The target is oxidized purine nucleoside triphosphate hydrolase.

Target sequence: MSAPVTLCFLLRDGSAGEEVLLGLKKTGFGAGKVVGIGGHVEPGESTVAAICREVAEETSLVVGAMDLIPAGTVAFEFPAKPEWDMFTTVYLCRDFDGEAVESDEITPQWHPVAKLPHAQMWADASHWLPAFLSGERGHWRVVLNDDNETVASSNHTPPRGAVPAENTGS

Starting binder sequence: MSEEEKRELLRFFSGVNPEVQELFDEASPELREGMFDYLQGLKKIYDKSKKKGLKFLNIYLEVVRRYVRRENQ

The predicted pose of the binder on its target:
Amino acid sequence: MSAPVTLCFLLRDGSAGEEVLLGLKKTGFGAGKVVGIGGHVEPGESTVAAICREVAEETSLVVGAMDLIPAGTVAFEFPAKPEWDMFTTVYLCRDFDGEAVESDEITPQWHPVAKLPHAQMWADASHWLPAFLSGERGHWRVVLNDDNETVASSNHTPPRGAVPAENTGS
Amino acid sequence: MSEEEKRELLRFFSGVNPEVQELFDEASPELREGMFDYLQGLKKIYDKSKKKGLKFLNIYLEVVRRYVRRENQ
Repeated sequence: MSAPVTLCFLLRDGSAGEEVLLGLKKTGFGAGKVVGIGGHVEPGESTVAAICREVAEETSLVVGAMDLIPAGTVAFEFPAKPEWDMFTTVYLCRDFDGEAVESDEITPQWHPVAKLPHAQMWADASHWLPAFLSGERGHWRVVLNDDNETVASSNHTPPRGAVPAENTGS
Repeated sequence: MSEEEKRELLRFFSGVNPEVQELFDEASPELREGMFDYLQGLKKIYDKSKKKGLKFLNIYLEVVRRYVRRENQ
């Protein structure tokens, strides 16, 4: 069974357009990478509770459950190392309180949505993150190559019952 | 989350700061569910560090006050 994970992408208006809060991982798995804010869902914890906790722990920002926008999911499959399989629930959030503060695990960084730091991120992020930030919703499945870093395949499934915005362009 | 867990969280944090119960009583059903989600995560922070738990509780109560004010507008 894939490990349950949550990510929350905090958004704000910046001088050069919309910005997203990411983090330079300082320790542990993925140290040196720029990652989304979040982490593992603990036993008995809802995904919403986990993201509220993780945002507070990693950045000192406070998000309320009512301000979380569910975007979808990303299932990560590692055929060469199946114990790394993750099922990630993704949230966006535009209304949060406090100022981002560096923690022992993460250096928070605001990045323009139009210029994401893909070279510093896991390679899979380019397959799903820009889509969520541009307004796409739904479920991504990402299968990694045997190096556990590069992407073998990815696919997107729209949310059930979604009505594409272009159908309202009358 | 079970109804018993929800009651336990509310009782615990209302003991830490009575305003928790006061705002919960004023909150809509939707906001109440959001409060349970936040308090569940906050309890884990509080158990590791009372100081951090209190800090985030106080900030969160300001968020809840704004929601309640908006709902009553």

All structures and outcomes here are computed predictions about the binding interface, not measurements.

What happens with the binder mutations D37->F/G41->E? D37 hydrogen-bonds to target S46 and rests against V48, while G41 grazes target E45, A49 and R53. The pair is predicted to be very harmful, and the starting design remains the incumbent, the best so far. No reliable binding arrangement emerges. Glutamate may not fit where glycine sat, though this mutant cannot separate the two changes.

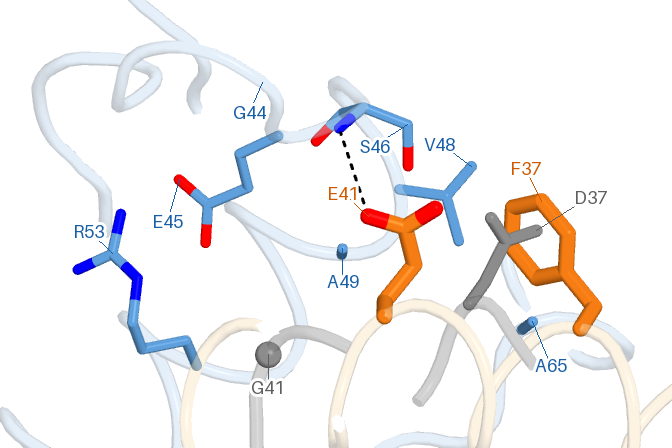
D37->F/G41->E is shown near target E45, S46, V48, A49 and R53, with old side chains gray, new ones orange and target residues blue. In every panel, a dashed line is a polar contact in that particular model; the description keeps to bonds found in a majority of the models.

How does K44->Y fare, given that the binder's lysine forms a salt bridge with target E42 and lies against E45 and R53? It is computed to be unfavorable and is dropped. The binder cannot be placed with confidence, perhaps because a rigid ring fits poorly among these charged side chains.

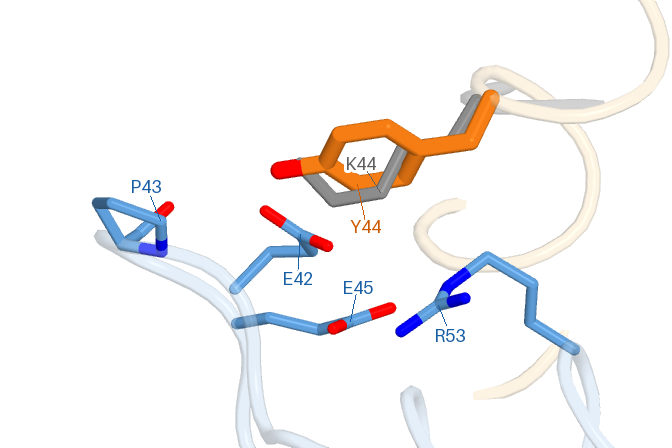
K44->Y is shown with target E42, E45 and R53.

What if D37->L alone replaces the binder aspartate that touches target S46 and V48? The modelled interface improves, and this mutant becomes the incumbent. Leucine gives up the hydrogen bond and nestles against target V48 and A65, a nonpolar patch that probably suits it better than it suits a charged group.

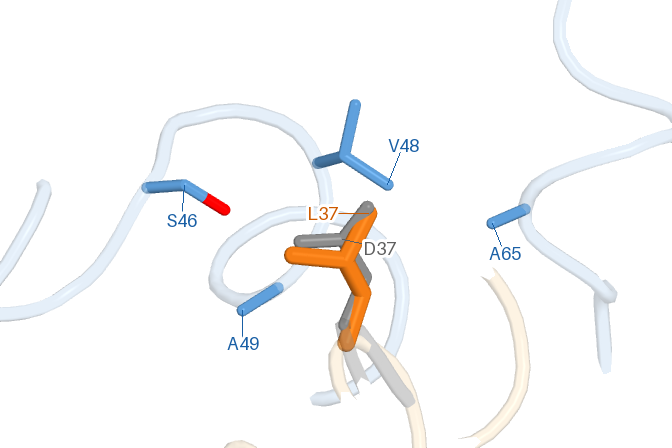
D37->L appears beside target S46, V48 and A65.

Binder Q40 hydrogen-bonds to the backbone of target G44 and touches A49, so what does Q40->R do? It is predicted to be severely damaging and is not kept. No dependable complex is found. Arginine can also donate hydrogen bonds, but it may be too long for a spot so near the target's backbone.

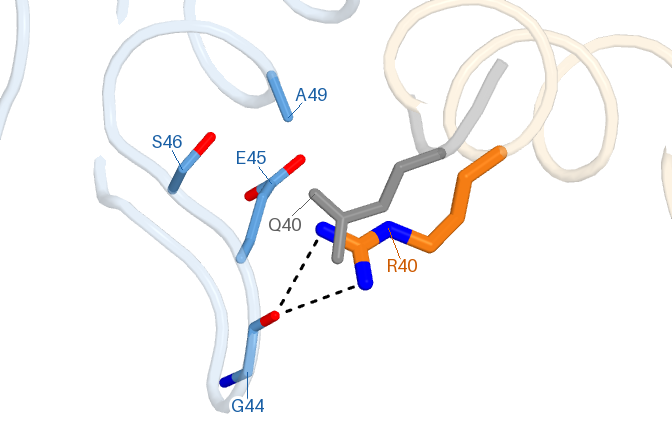
Q40->R is shown with target G44, S46 and A49.

What follows from K48->V, at a binder lysine that pairs with target E57? The predicted effect is strongly negative, and the incumbent stands. The mutant's placement is uncertain, but short, uncharged valine cannot make the salt bridge, a likely cause of the loss.

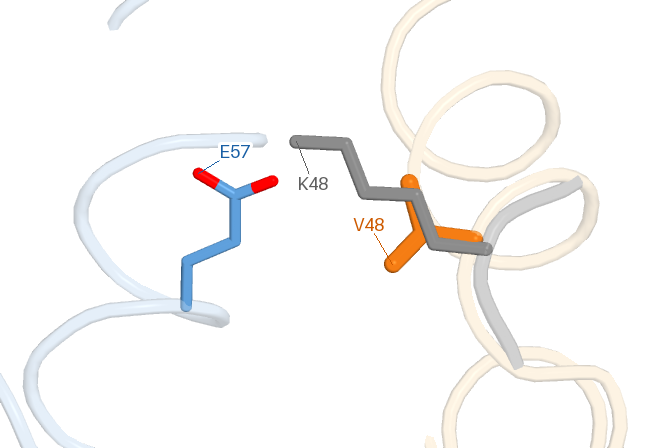
K48->V is laid onto the earlier design's pose beside target E57.

Does reversing a charge with E30->R matter, when the binder's glutamate only leans on target M66? The mutation is predicted to be helpful and is carried forward. Arginine touches the same methionine, so the contacts do not explain the gain. Removing a negative charge near an acidic target surface may contribute.

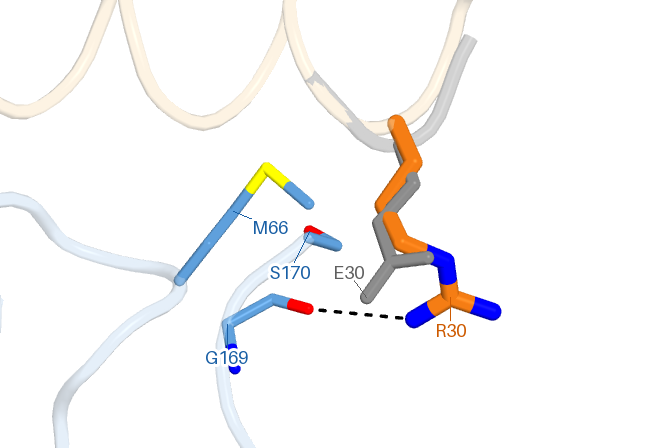
E30->R appears with target M66, G169 and S170.

On the binder's fourth helix, V63 sits against target D97; what comes of V63->K? The modelled interface improves greatly, giving a new incumbent. Lysine forms salt bridges with target D67, D95 and D97, hydrogen-bonds to the D95 backbone and touches V62. Binder F56 and I59 gain contacts with target V62 and D97, respectively, while binder R30 slips from target M66. The aspartate cluster probably prefers a polar partner to valine.

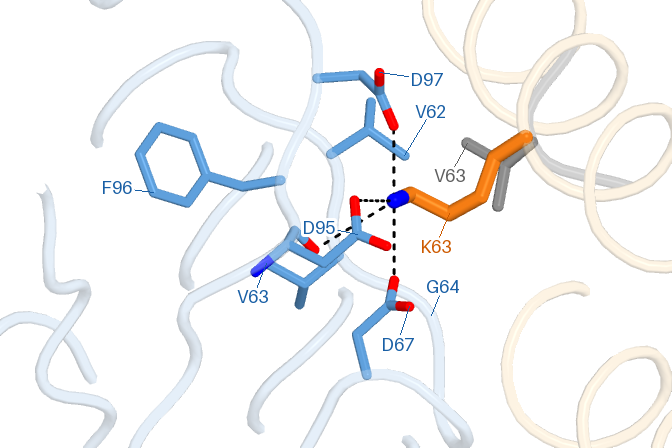
V63->K is shown among target V62, D67, D95 and D97.

With binder R30 now just brushing target M66, what does R30->H change? It is predicted to be harmless but no advance, so arginine stays. Histidine settles against M66. Their similar showing fits the idea that shedding glutamate mattered more than gaining arginine.

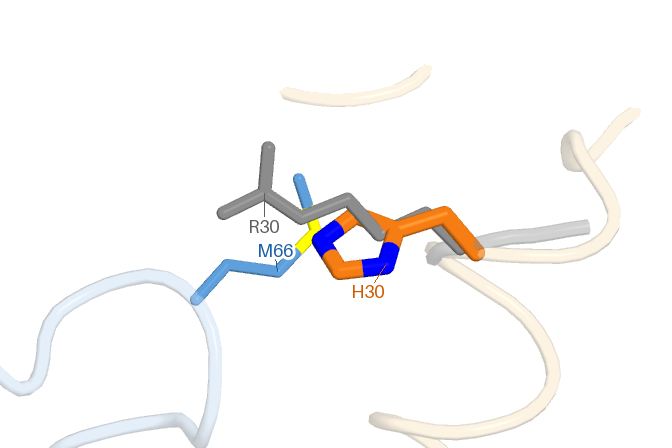
R30->H is shown next to target M66.

What about L31->Y/Y67->R, where both binder residues touch target M66, and Y67 also contacts and hydrogen-bonds to target D67? The predicted effect is neutral, and neither mutation is kept. Y31 still meets target M66, while R67 makes a salt bridge with target D67. Binder R30, L37 and Q40 pick up contacts with target M66, A65 and the S46 backbone, respectively. These gains may offset the lost ring at position 67.

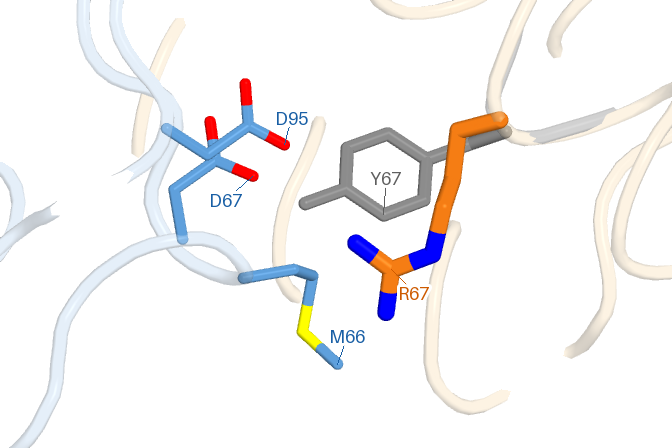
Y67->R appears with target M66, D67 and D95.

Binder K63 bridges target D67, D95 and D97, so how does K63->N compare? It is predicted to be tolerated, about level with the incumbent, which keeps its lysine. Asparagine trades the salt bridges for a hydrogen bond to target D67, and binder R30 regains target M66. A polar group reaching the cluster thus seems sufficient, even without a charge.

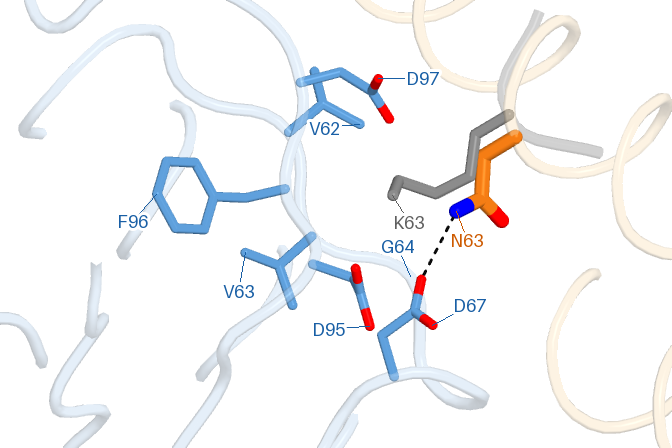
K63->N is shown among target D67, D95 and D97.

What results from F12->I/Y38->F, when binder F12 has no lasting target contact and Y38 lies on target C52, V62 and V63? The pair is computed to be favorable, and both mutations enter the incumbent. I12 likewise lacks a steady contact, F38 retains target C52 and V62, and binder Q40 gains a hydrogen bond to the target's S46 backbone. Losing a hydroxyl may suit this nonpolar patch, but neither mutation can be credited alone.

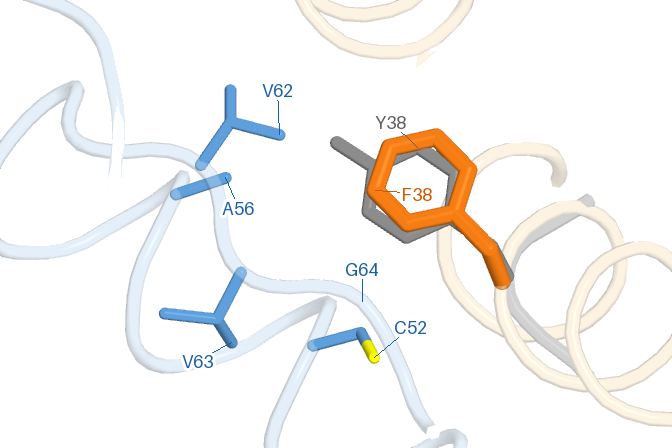
Y38->F is shown with target C52, V62 and V63.

How does L37->F turn out, where the binder's leucine rests on target V48? The modelled interface holds roughly steady, and leucine remains. Phenylalanine touches target S46 as well as V48. Since the ring fits here, G41->E becomes the likelier culprit in the first mutant, although the surrounding sequence differs.

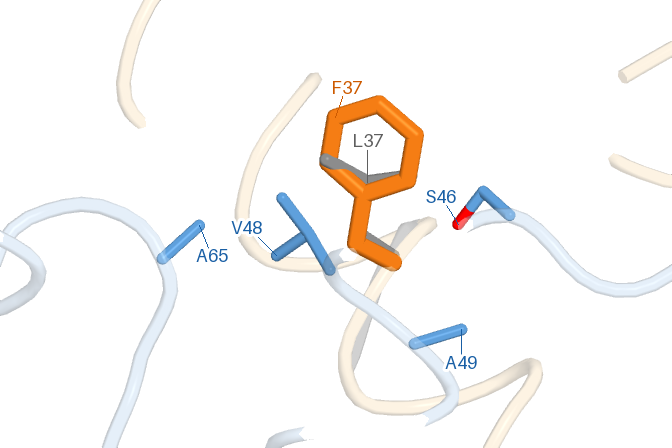
L37->F appears beside target S46, V48 and A65.

Binder K55 only skims target S60; what is the effect of K55->E? It is computed to make little difference and is not adopted. Glutamate finds no stable partner on the target, while binder K63 adds packing against target D67. Position 55 is probably too peripheral for its charge to count for much.

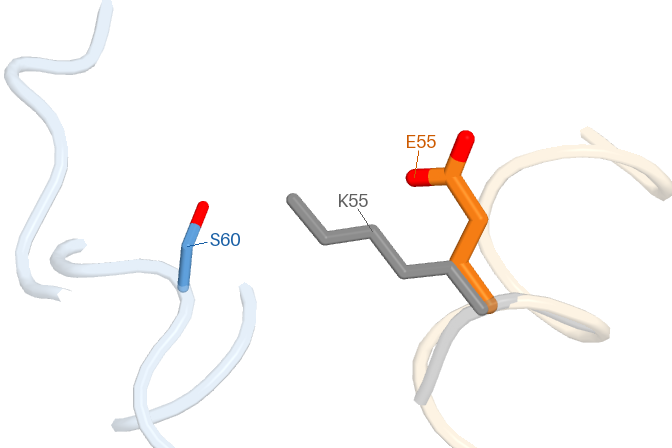
K55->E is shown near target S60.

What does I45->R bring, at a binder isoleucine set against target R53 and E57? The modelled interface deteriorates sharply, so isoleucine stays. Arginine keeps E57 but loses R53, and the contacts of binder Q40 with the target's S46 backbone and binder K44 with target E45 disappear. Its length, perhaps along with repulsion from R53, may displace this stretch of helix.

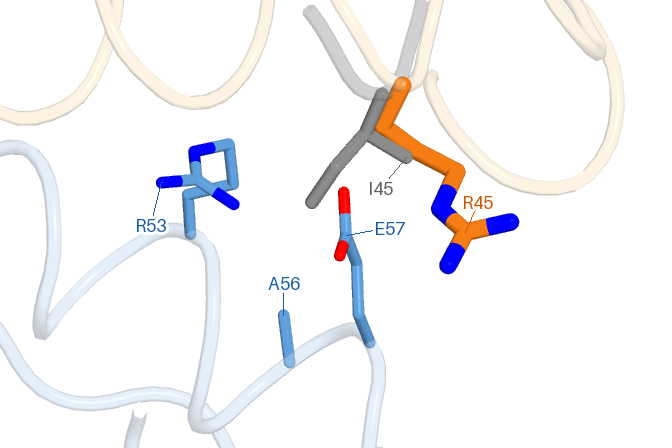
I45->R is shown with target R53, A56 and E57.

And K44->N, replacing the binder lysine that pairs with target E42 and touches E45 and R53? This mutant is predicted to be harmless, without displacing the incumbent. Asparagine hydrogen-bonds to target E45 and still touches R53. The salt bridge therefore looks dispensable, suggesting that tyrosine's trouble lay in its bulk or shape.

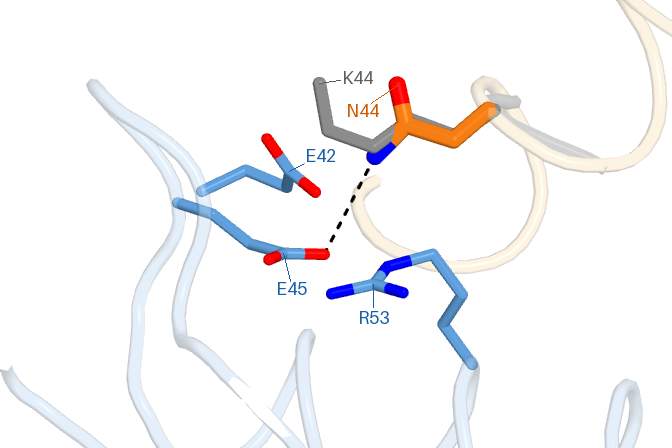
K44->N appears with target E42, E45 and R53.

Where does I45->W/Y60->F lead, with binder I45 touching target R53 and E57, and binder Y60 touching target V62? It is computed to be highly unfavorable and is set aside. W45 keeps only E57, while F60 meets V62 and M66. Binder K63 gains packing against target D67, but Q40 loses target A49 and the S46 backbone, and K44 loses target E45. The resemblance to I45->R suggests crowding at position 45, though Y60->F is not tested alone.

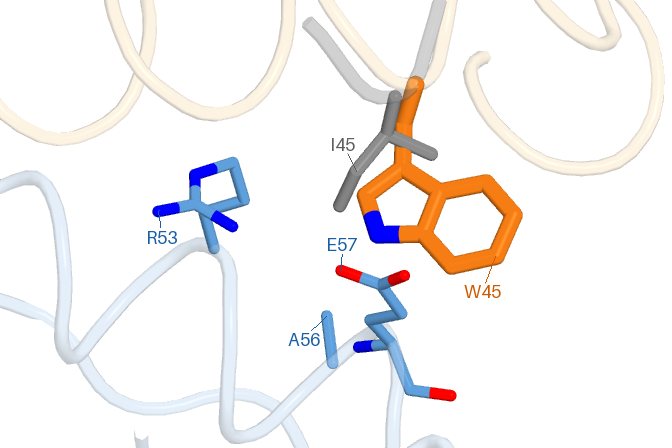
I45->W is shown with target R53, A56 and E57.

The best design overall carries F12->I/E30->R/D37->L/Y38->F/V63->K, and its confidently modelled interface is a large predicted improvement on the start.

Final binder sequence: MSEEEKRELLRIFSGVNPEVQELFDEASPRLREGMFLFLQGLKKIYDKSKKKGLKFLNIYLEKVRRYVRRENQ

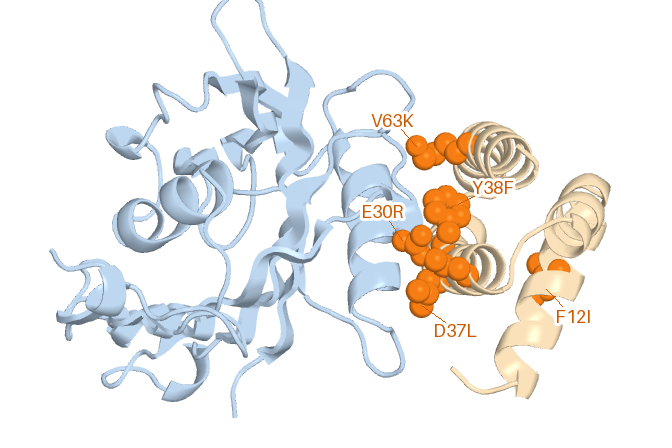
The whole final complex shows the target in pale blue and the binder in pale orange, with side chains that differ from the start as orange spheres.

The predictions favor a binder whose third and fourth helices cover the target's nonpolar patches and offer polar groups to its acidic residues. Binder position 37 suits leucine or phenylalanine against target V48. Binder F38, F56, I59 and Y60 gather around target V62, while L31 and Y67 cover target M66. Binder position 63 favors lysine or asparagine over valine at the aspartate cluster, where binder R66 also pairs with target D97. Position 44 likewise accepts lysine or asparagine, and position 30 takes arginine or histidine in place of glutamate.

The predictions also favor keeping binder Q40 at the target's backbone, I45 against target R53 and E57, and K48 paired with E57. They argue against arginine at binder position 40 or 45, tyrosine at 44 and valine at 48, and, less certainly, against glutamate at 41 and tryptophan at 45.